Q: The target is chorismate mutase from Sphingomonas.

Target sequence: MLMLPATAANAAATIDAATPIRVMHTRYEAAMSAANALDEAKLELGDSPADRQRETRYEEAMEAADAEGDALRTAIFYQVPTTWTDALILQYHITVAHGLHTPGKEPPHEAAALTTAIDTLFDFIATEVNVDHEAIGDRFKAATMRVWNRRRFRTAELEG

Starting minibinder sequence: MPSEEEVERLKRRFKRRAYDVFKEVIEALERSGDRDPELAKRLTLELWRKTTELAEELREALER

Here is the predicted structure of the unmutated complex.
Amino acid sequence: MLMLPATAANAAATIDAATPIRVMHTRYEAAMSAANALDEAKLELGDSPADRQRETRYEEAMEAADAEGDALRTAIFYQVPTTWTDALILQYHITVAHGLHTPGKEPPHEAAALTTAIDTLFDFIATEVNVDHEAIGDRFKAATMRVWNRRRFRTAELEG
Amino acid sequence: MPSEEEVERLKRRFKRRAYDVFKEVIEALERSGDRDPELAKRLTLELWRKTTELAEELREALER
Repeated sequence: MLMLPATAANAAATIDAATPIRVMHTRYEAAMSAANALDEAKLELGDSPADRQRETRYEEAMEAADAEGDALRTAIFYQVPTTWTDALILQYHITVAHGLHTPGKEPPHEAAALTTAIDTLFDFIATEVNVDHEAIGDRFKAATMRVWNRRRFRTAELEG
Repeated sequence: MPSEEEVERLKRRFKRRAYDVFKEVIEALERSGDRDPELAKRLTLELWRKTTELAEELREALER
């Protein structure tokens, strides 16, 4: 972190993360980084009984970090973005939730949160874009529905 | 069907790749510094396109 005011514009952009979405996302990044570090540490383990015990402890810590990240994503889904950085964070989490959902097994509260987040992101973009809100809204909403509606992704692109 | 271990590896890899794409895009936005609405719009659409492709790739891998 810079202790000097040499790049005020860059520092302002970096430090301008006081929004609820940025606060929650920072905690999410810490959880993800911890889980990734443990996952990498597992690669150094051998087959000894001590290493098997250590692997179990690592896996338990990774599960806890993943659960924290999932809870933070759900909380982020109910926030309203107030900056373009917020909107991009929200979009990142929408994409991850879509990719992680198991067909037909999504918890209802996660599906509801995801739907809320998609509508909220659409509203932010439509509000912030000053030209042709309707046309941009339609294109963005269609792309969002394609991600959410997995039937379009299953139909024509079979690999032999 | 992939095992539970394979599913967890695929999901973690997906989360890492999605994060990298997001970080690249947000850093480009922060470098602009001029608060260019057209740049923000382009970056949002580009992120959507790239990360949607990653999500589809993961889903296909999980369904094999």

A: Every structure and outcome here comes from computational prediction of the binding interface, not from measurement.

Q: The first step is L43Y, in the binder's second helix, where the leucine has no steady contact with the target. Is it predicted to compromise binding relative to the starting design?

A: No, it is a predicted improvement, so this variant becomes the template, the best design so far, on which the next substitution is made. Y43 has no steady target contact either, suggesting an indirect effect. Binder E30 gains a salt bridge with target R22 and packing against T85, and binder I26 reaches target I89, while binder L47 leaves target Q91.

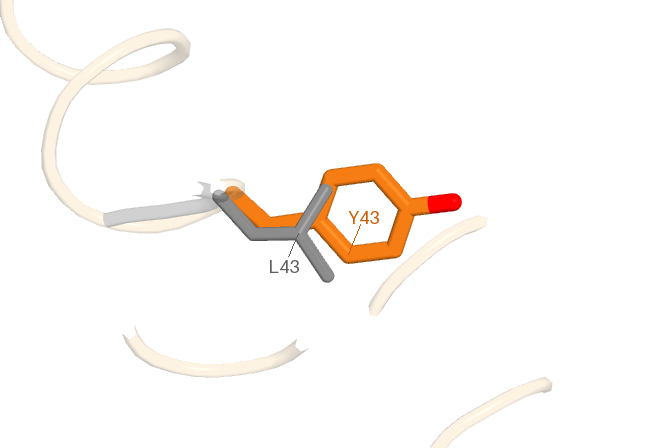
Close-up of L43Y, with the old side chain gray and the new one orange; target residues, blue in close-ups, are too distant to appear here. These views use one predicted model apiece and draw its polar contacts as dashes; the text follows the consensus of the predictions, so the two can differ.

Q: Binder R12, in the first helix, lies against target D39 and forms a salt bridge with D66. After R12G, is the binder expected to attach better?

A: No, it is expected to attach far less well. No reliable bound arrangement emerges, so there are no new contacts to describe. Glycine removes a positive charge facing two acidic residues and tends to loosen helices, and either effect could contribute.

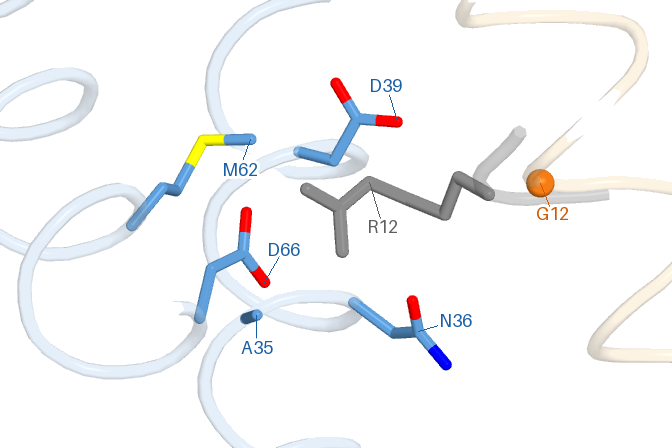
R12G, shown with target A35, N36, D39, M62 and D66.

Q: In the second helix, binder W48 rests on target Q91, F140, A143 and T144. Does the W48Y variant lose predicted affinity?

A: Yes, predicted affinity is lost, and the binder's placement becomes uncertain. Tyrosine is still aromatic, but its ring shape and polar hydroxyl may suit this partly nonpolar patch poorly.

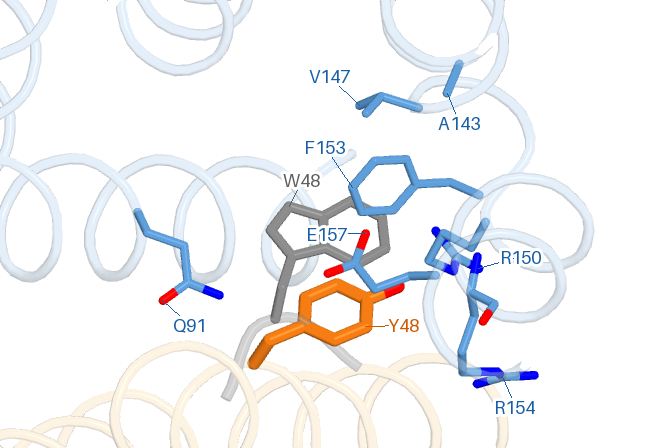
W48Y, with target residues including Q91, A143, V147 and R150.

Q: Binder F14, in the first helix, covers target T95, V96, G99 and L100. Would F14E strengthen the modelled grip?

A: No, it greatly weakens the modelled grip, leaving no dependable picture of the complex. The likely problem is that a charged carboxylate, which prefers water, replaces a hydrophobic ring over a mostly nonpolar surface.

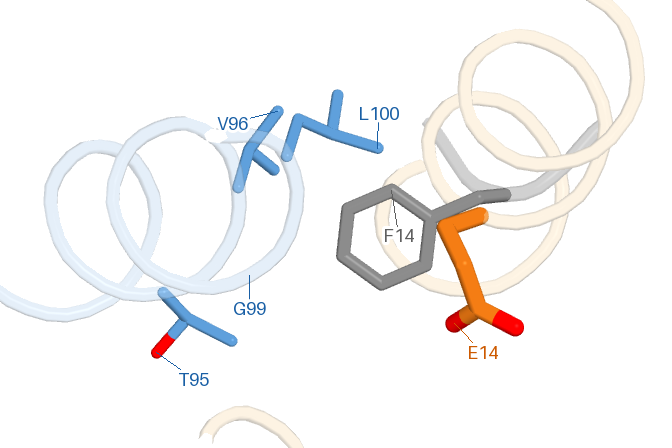
F14E, beside target T95, V96, G99 and L100.

Q: Further along that helix, binder I26 touches target L88 and I89. Does I26L tend to improve or spoil predicted binding?

A: It spoils predicted binding severely, and the binder cannot be placed with confidence. The two side chains are the same size and both hydrophobic, so shape is the likelier cause. Leucine branches further from the backbone and may put bulk where there is little room.

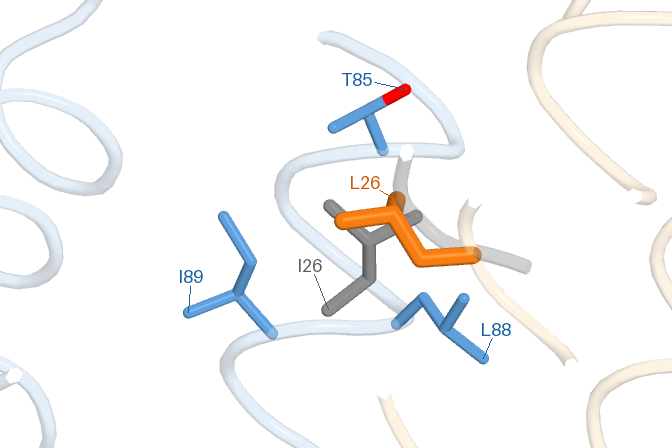
I26L, with target T85, L88 and I89.

Q: Binder D34, in the loop between the helices, leans on target W84. Is D34S predicted to compromise binding relative to the template?

A: Yes, it compromises predicted binding. S34 only grazes target W84. Contacts shift elsewhere too: the binder gains packing at target T85, L88 and I89 but loses some at Q91, Y92 and T95. It may sit differently, though the contacts give no clear cause.

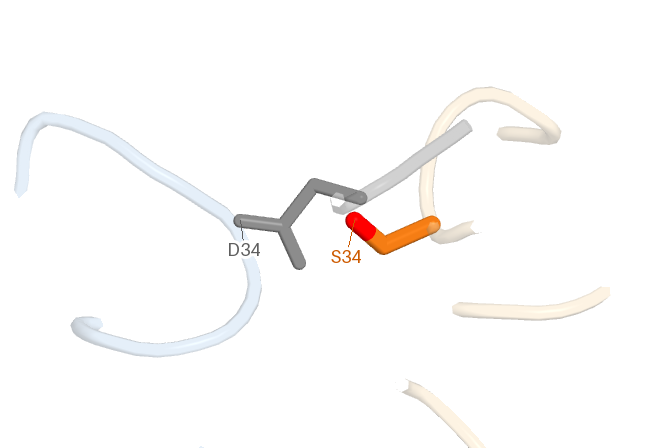
D34S, with the old binder laid onto the new pose and no target residue near enough to draw.

Q: Binder T44, in the second helix, has a backbone hydrogen bond to target Q91 and touches I125. After T44L, is the binder expected to attach better?

A: Yes, it is expected to attach better, and T44L joins the template. L44 lacks that hydrogen bond but nestles among target A87, L88, Q91 and I125. A larger hydrophobic side chain probably fills this mostly nonpolar hollow more completely. In the first helix, binder F22 and I26 gain contacts, while F14, K15 and A18 lose some.

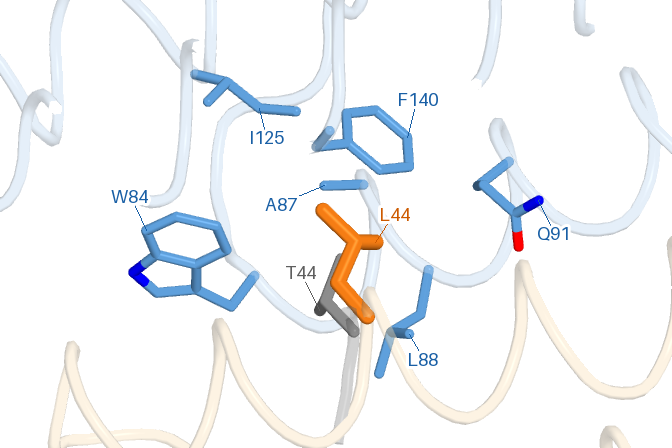
T44L, among target W84, A87, L88, Q91, I125 and F140.

Q: Binder L29, late in the first helix, contacts target W84 and L88. Does the L29I variant lose computed affinity?

A: Yes, a great deal of computed affinity is lost. I29 still meets target L88 but no longer reaches W84. Branching next to the backbone probably draws its bulk away from the tryptophan, and is also less comfortable in a helix.

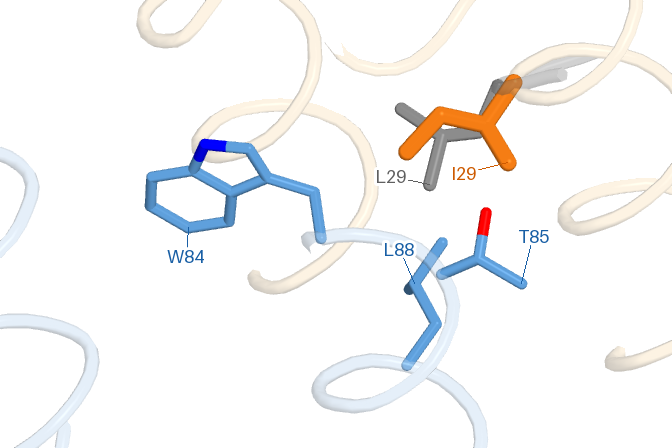
L29I, next to target W84, T85 and L88.

Q: Binder R16, in the first helix, lies against target N36, hydrogen bonds to it and forms a salt bridge with D39. Would R16H strengthen the predicted grip?

A: No, the predicted grip is much weaker, with no trustworthy bound position. Histidine is shorter and usually uncharged, so it probably cannot replace arginine's reach and attraction toward this acidic stretch.

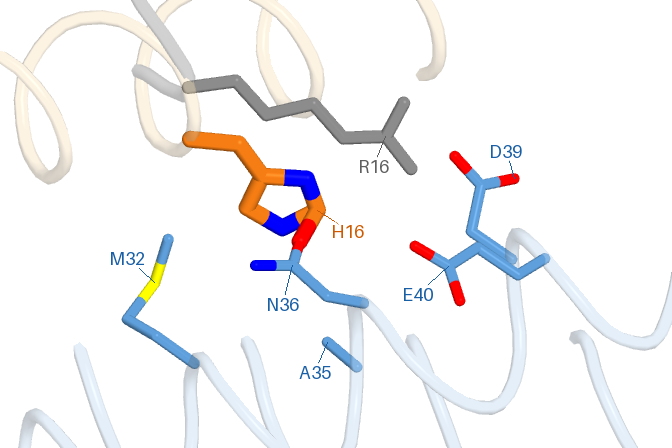
R16H, with target M32, A35, N36, D39 and E40.

Q: Binder L47, in the second helix, sits against target L88, Q91 and Y92. Does L47V tend to improve or spoil modelled binding?

A: It tends to spoil modelled binding. V47 keeps only target L88, and is probably too short to span the patch. Hydrogen bonds from binder Y19 to target E29 and from binder R59 to the backbone of target H101 also disappear.

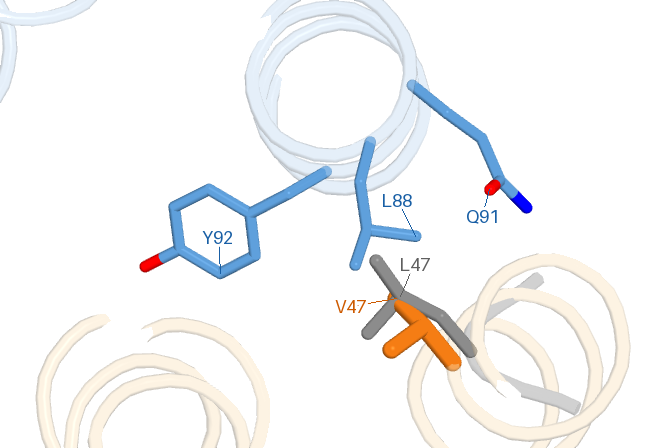
L47V, facing target L88, Q91 and Y92.

Q: Back in the loop, binder D34 now only brushes target W84 and T85. Is D34A predicted to compromise binding relative to the template?

A: No, it is a predicted improvement, and D34A is carried forward. A34 makes only light contact with target W84, so contacts do not explain the gain. A small nonpolar group may suit that neighbor better than aspartate or serine, although the serine result comes from an earlier template.

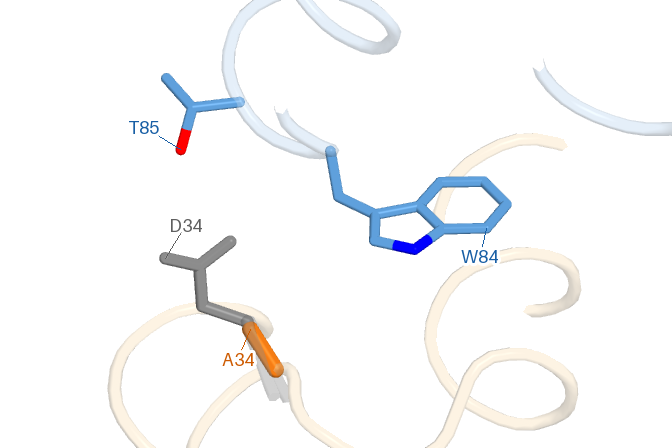
D34A, near target W84 and T85.

Q: Binder I26 now rests on target T85 and L88. After I26A, is the binder expected to attach better?

A: Yes, better attachment is expected, and I26A enters the template. A26 scarcely reaches target L88, and binder K41 loses contact with target V129, so added packing is not the explanation. Together with the leucine result, this suggests a tight spot where less bulk is easier to accommodate.

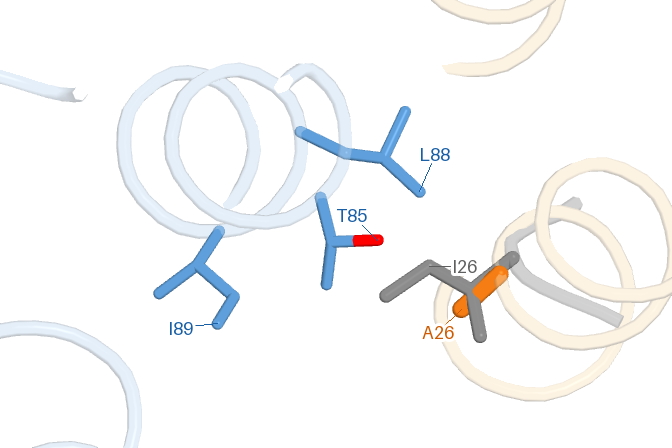
I26A, with target T85, L88 and I89.

Q: Binder F22, in the first helix, fits against target H25, L88, I89 and Y92. Does the F22S variant lose predicted affinity?

A: Yes, predicted affinity falls sharply. S22 retains only target Y92, and new contacts from binder A18, W48 and T52 do not compensate. Removing the ring probably leaves a largely hydrophobic pocket unfilled.

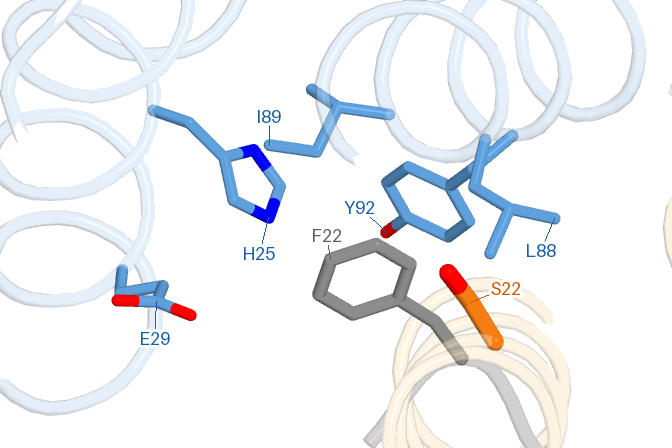
F22S, among target H25, E29, L88, I89 and Y92.

Q: One helical turn away, binder Y19 hydrogen bonds to target E29 and lies across E29, M32 and Y92. Would Y19S strengthen the modelled grip?

A: No, modelled binding stays roughly where it is, and the template keeps tyrosine. S19 just skims target M32 and Y92, and binder T51 loses its hydrogen bond to target T95. Despite its contacts, the tyrosine seems to add little net benefit.

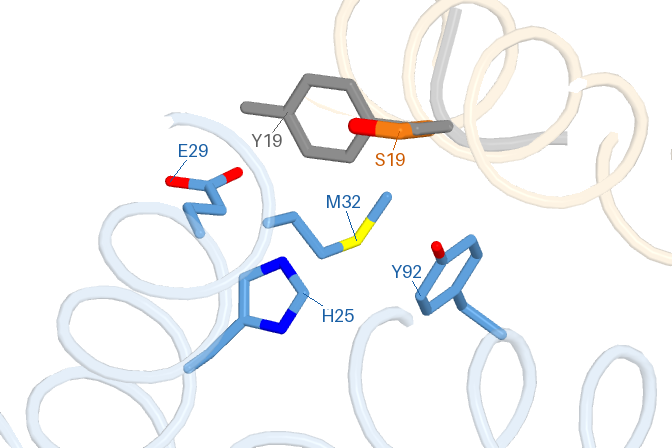
Y19S, with target H25, E29, M32 and Y92.

Q: Binder E56, in the second helix, makes no lasting contact with the target. Does E56K tend to improve or spoil predicted binding?

A: It seems to do neither in the predictions, and is not kept. K56 also has no steady partner on the target, which probably explains why reversing the charge matters so little.

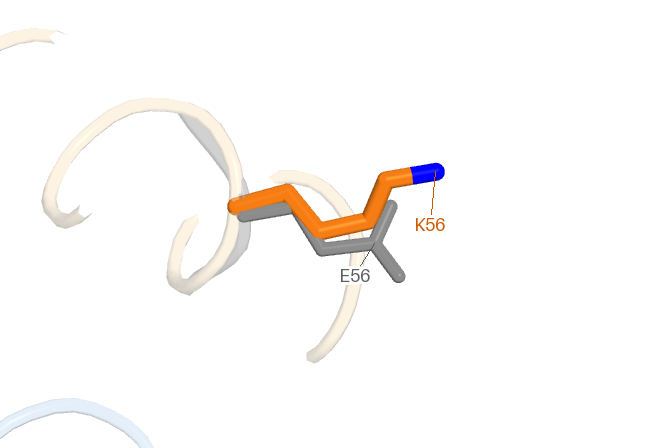
E56K, with no target residue close enough to show.

Q: Binder F22 still contacts target H25, L88, I89 and Y92. Is F22A predicted to compromise binding relative to the template?

A: Yes, it heavily compromises predicted binding. A22 touches only target Y92, and binder L45 loses target F140. Alanine is nonpolar and favors helices, yet it suffers as serine does, which points to the missing ring as the shared cause.

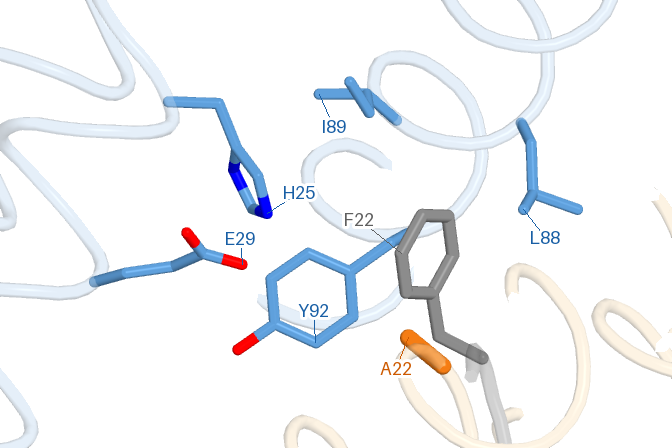
F22A, among target H25, E29, L88, I89 and Y92.

Q: Binder K41, early in the second helix, touches target I125. After K41H, is the binder expected to attach better?

A: No, it is expected to attach about as before, so lysine stays. H41 meets target W84, I125, V129 and I136, while binder E30 loses its hydrogen bond to target T85. These changes may offset each other, or the added contacts may be worth little.

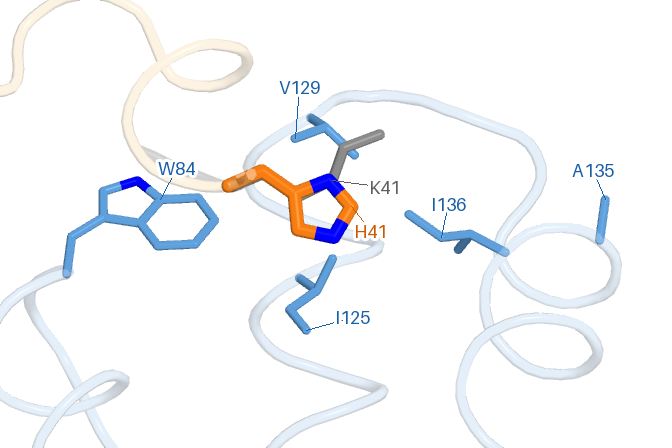
K41H, with target W84, I125, V129, A135 and I136.

Q: Binder W48 now lies on target Q91, F140 and A143. Does the W48V variant lose computed affinity?

A: No, computed affinity is preserved, though the template stays unchanged. V48 keeps target Q91 and F140; elsewhere, binder L44 loses target W84 and binder E30 its hydrogen bond to target T85. A small hydrophobic group seems sufficient, so tyrosine's loss on an earlier template may reflect polarity or shape more than size.

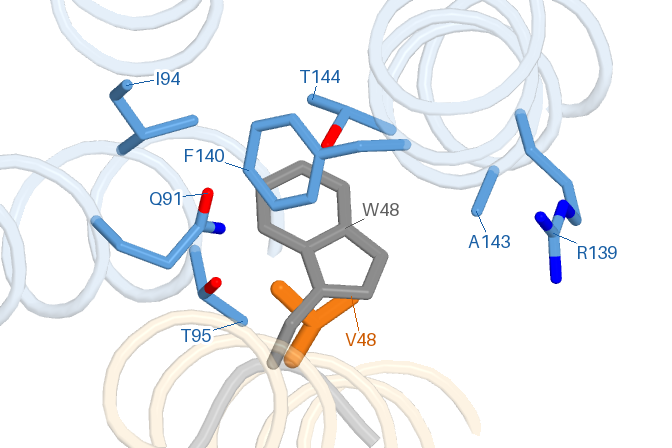
W48V, with target residues including Q91, I94, F140 and A143.

Q: Which design is best overall?

A: The template carrying I26A/D34A/L43Y/T44L. Its predicted binding is far better than the starting design's, and its interface is modelled with confidence.

Final sequence: MPSEEEVERLKRRFKRRAYDVFKEVAEALERSGARDPELAKRYLLELWRKTTELAEELREALER

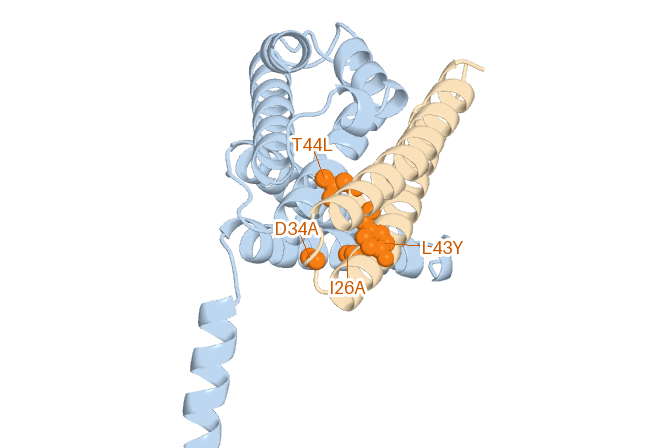
The whole final complex, with the target pale blue, the binder pale orange and side chains that differ from the start as orange spheres.

Q: What does this target want from a binder?

A: The predictions favor well-fitted hydrophobic side chains along the target helix from W84 to L100. On the binder, that means phenylalanine at 14 over target V96, G99 and L100, phenylalanine at 22 against target L88, I89 and Y92, and leucines at 29, 44 and 47 around target L88. They also favor binder arginines at 12 and 16, facing the acidic patch of target D39, E40 and D66.

Beside that core, the predictions prefer alanine at binder positions 26 and 34, and tyrosine at 43, apparently through an indirect effect. Binder positions 19, 41 and 56 each tolerate the one substitution tried, while 48 accepts valine in place of tryptophan but fares worse with tyrosine.

The binder changes they disfavor are removing either arginine, putting a negative charge at 14, shrinking 22 or 47, and placing serine at 34. Leucine and isoleucine should not be treated as interchangeable either: at both 26 and 29, that swap costs a great deal of predicted binding.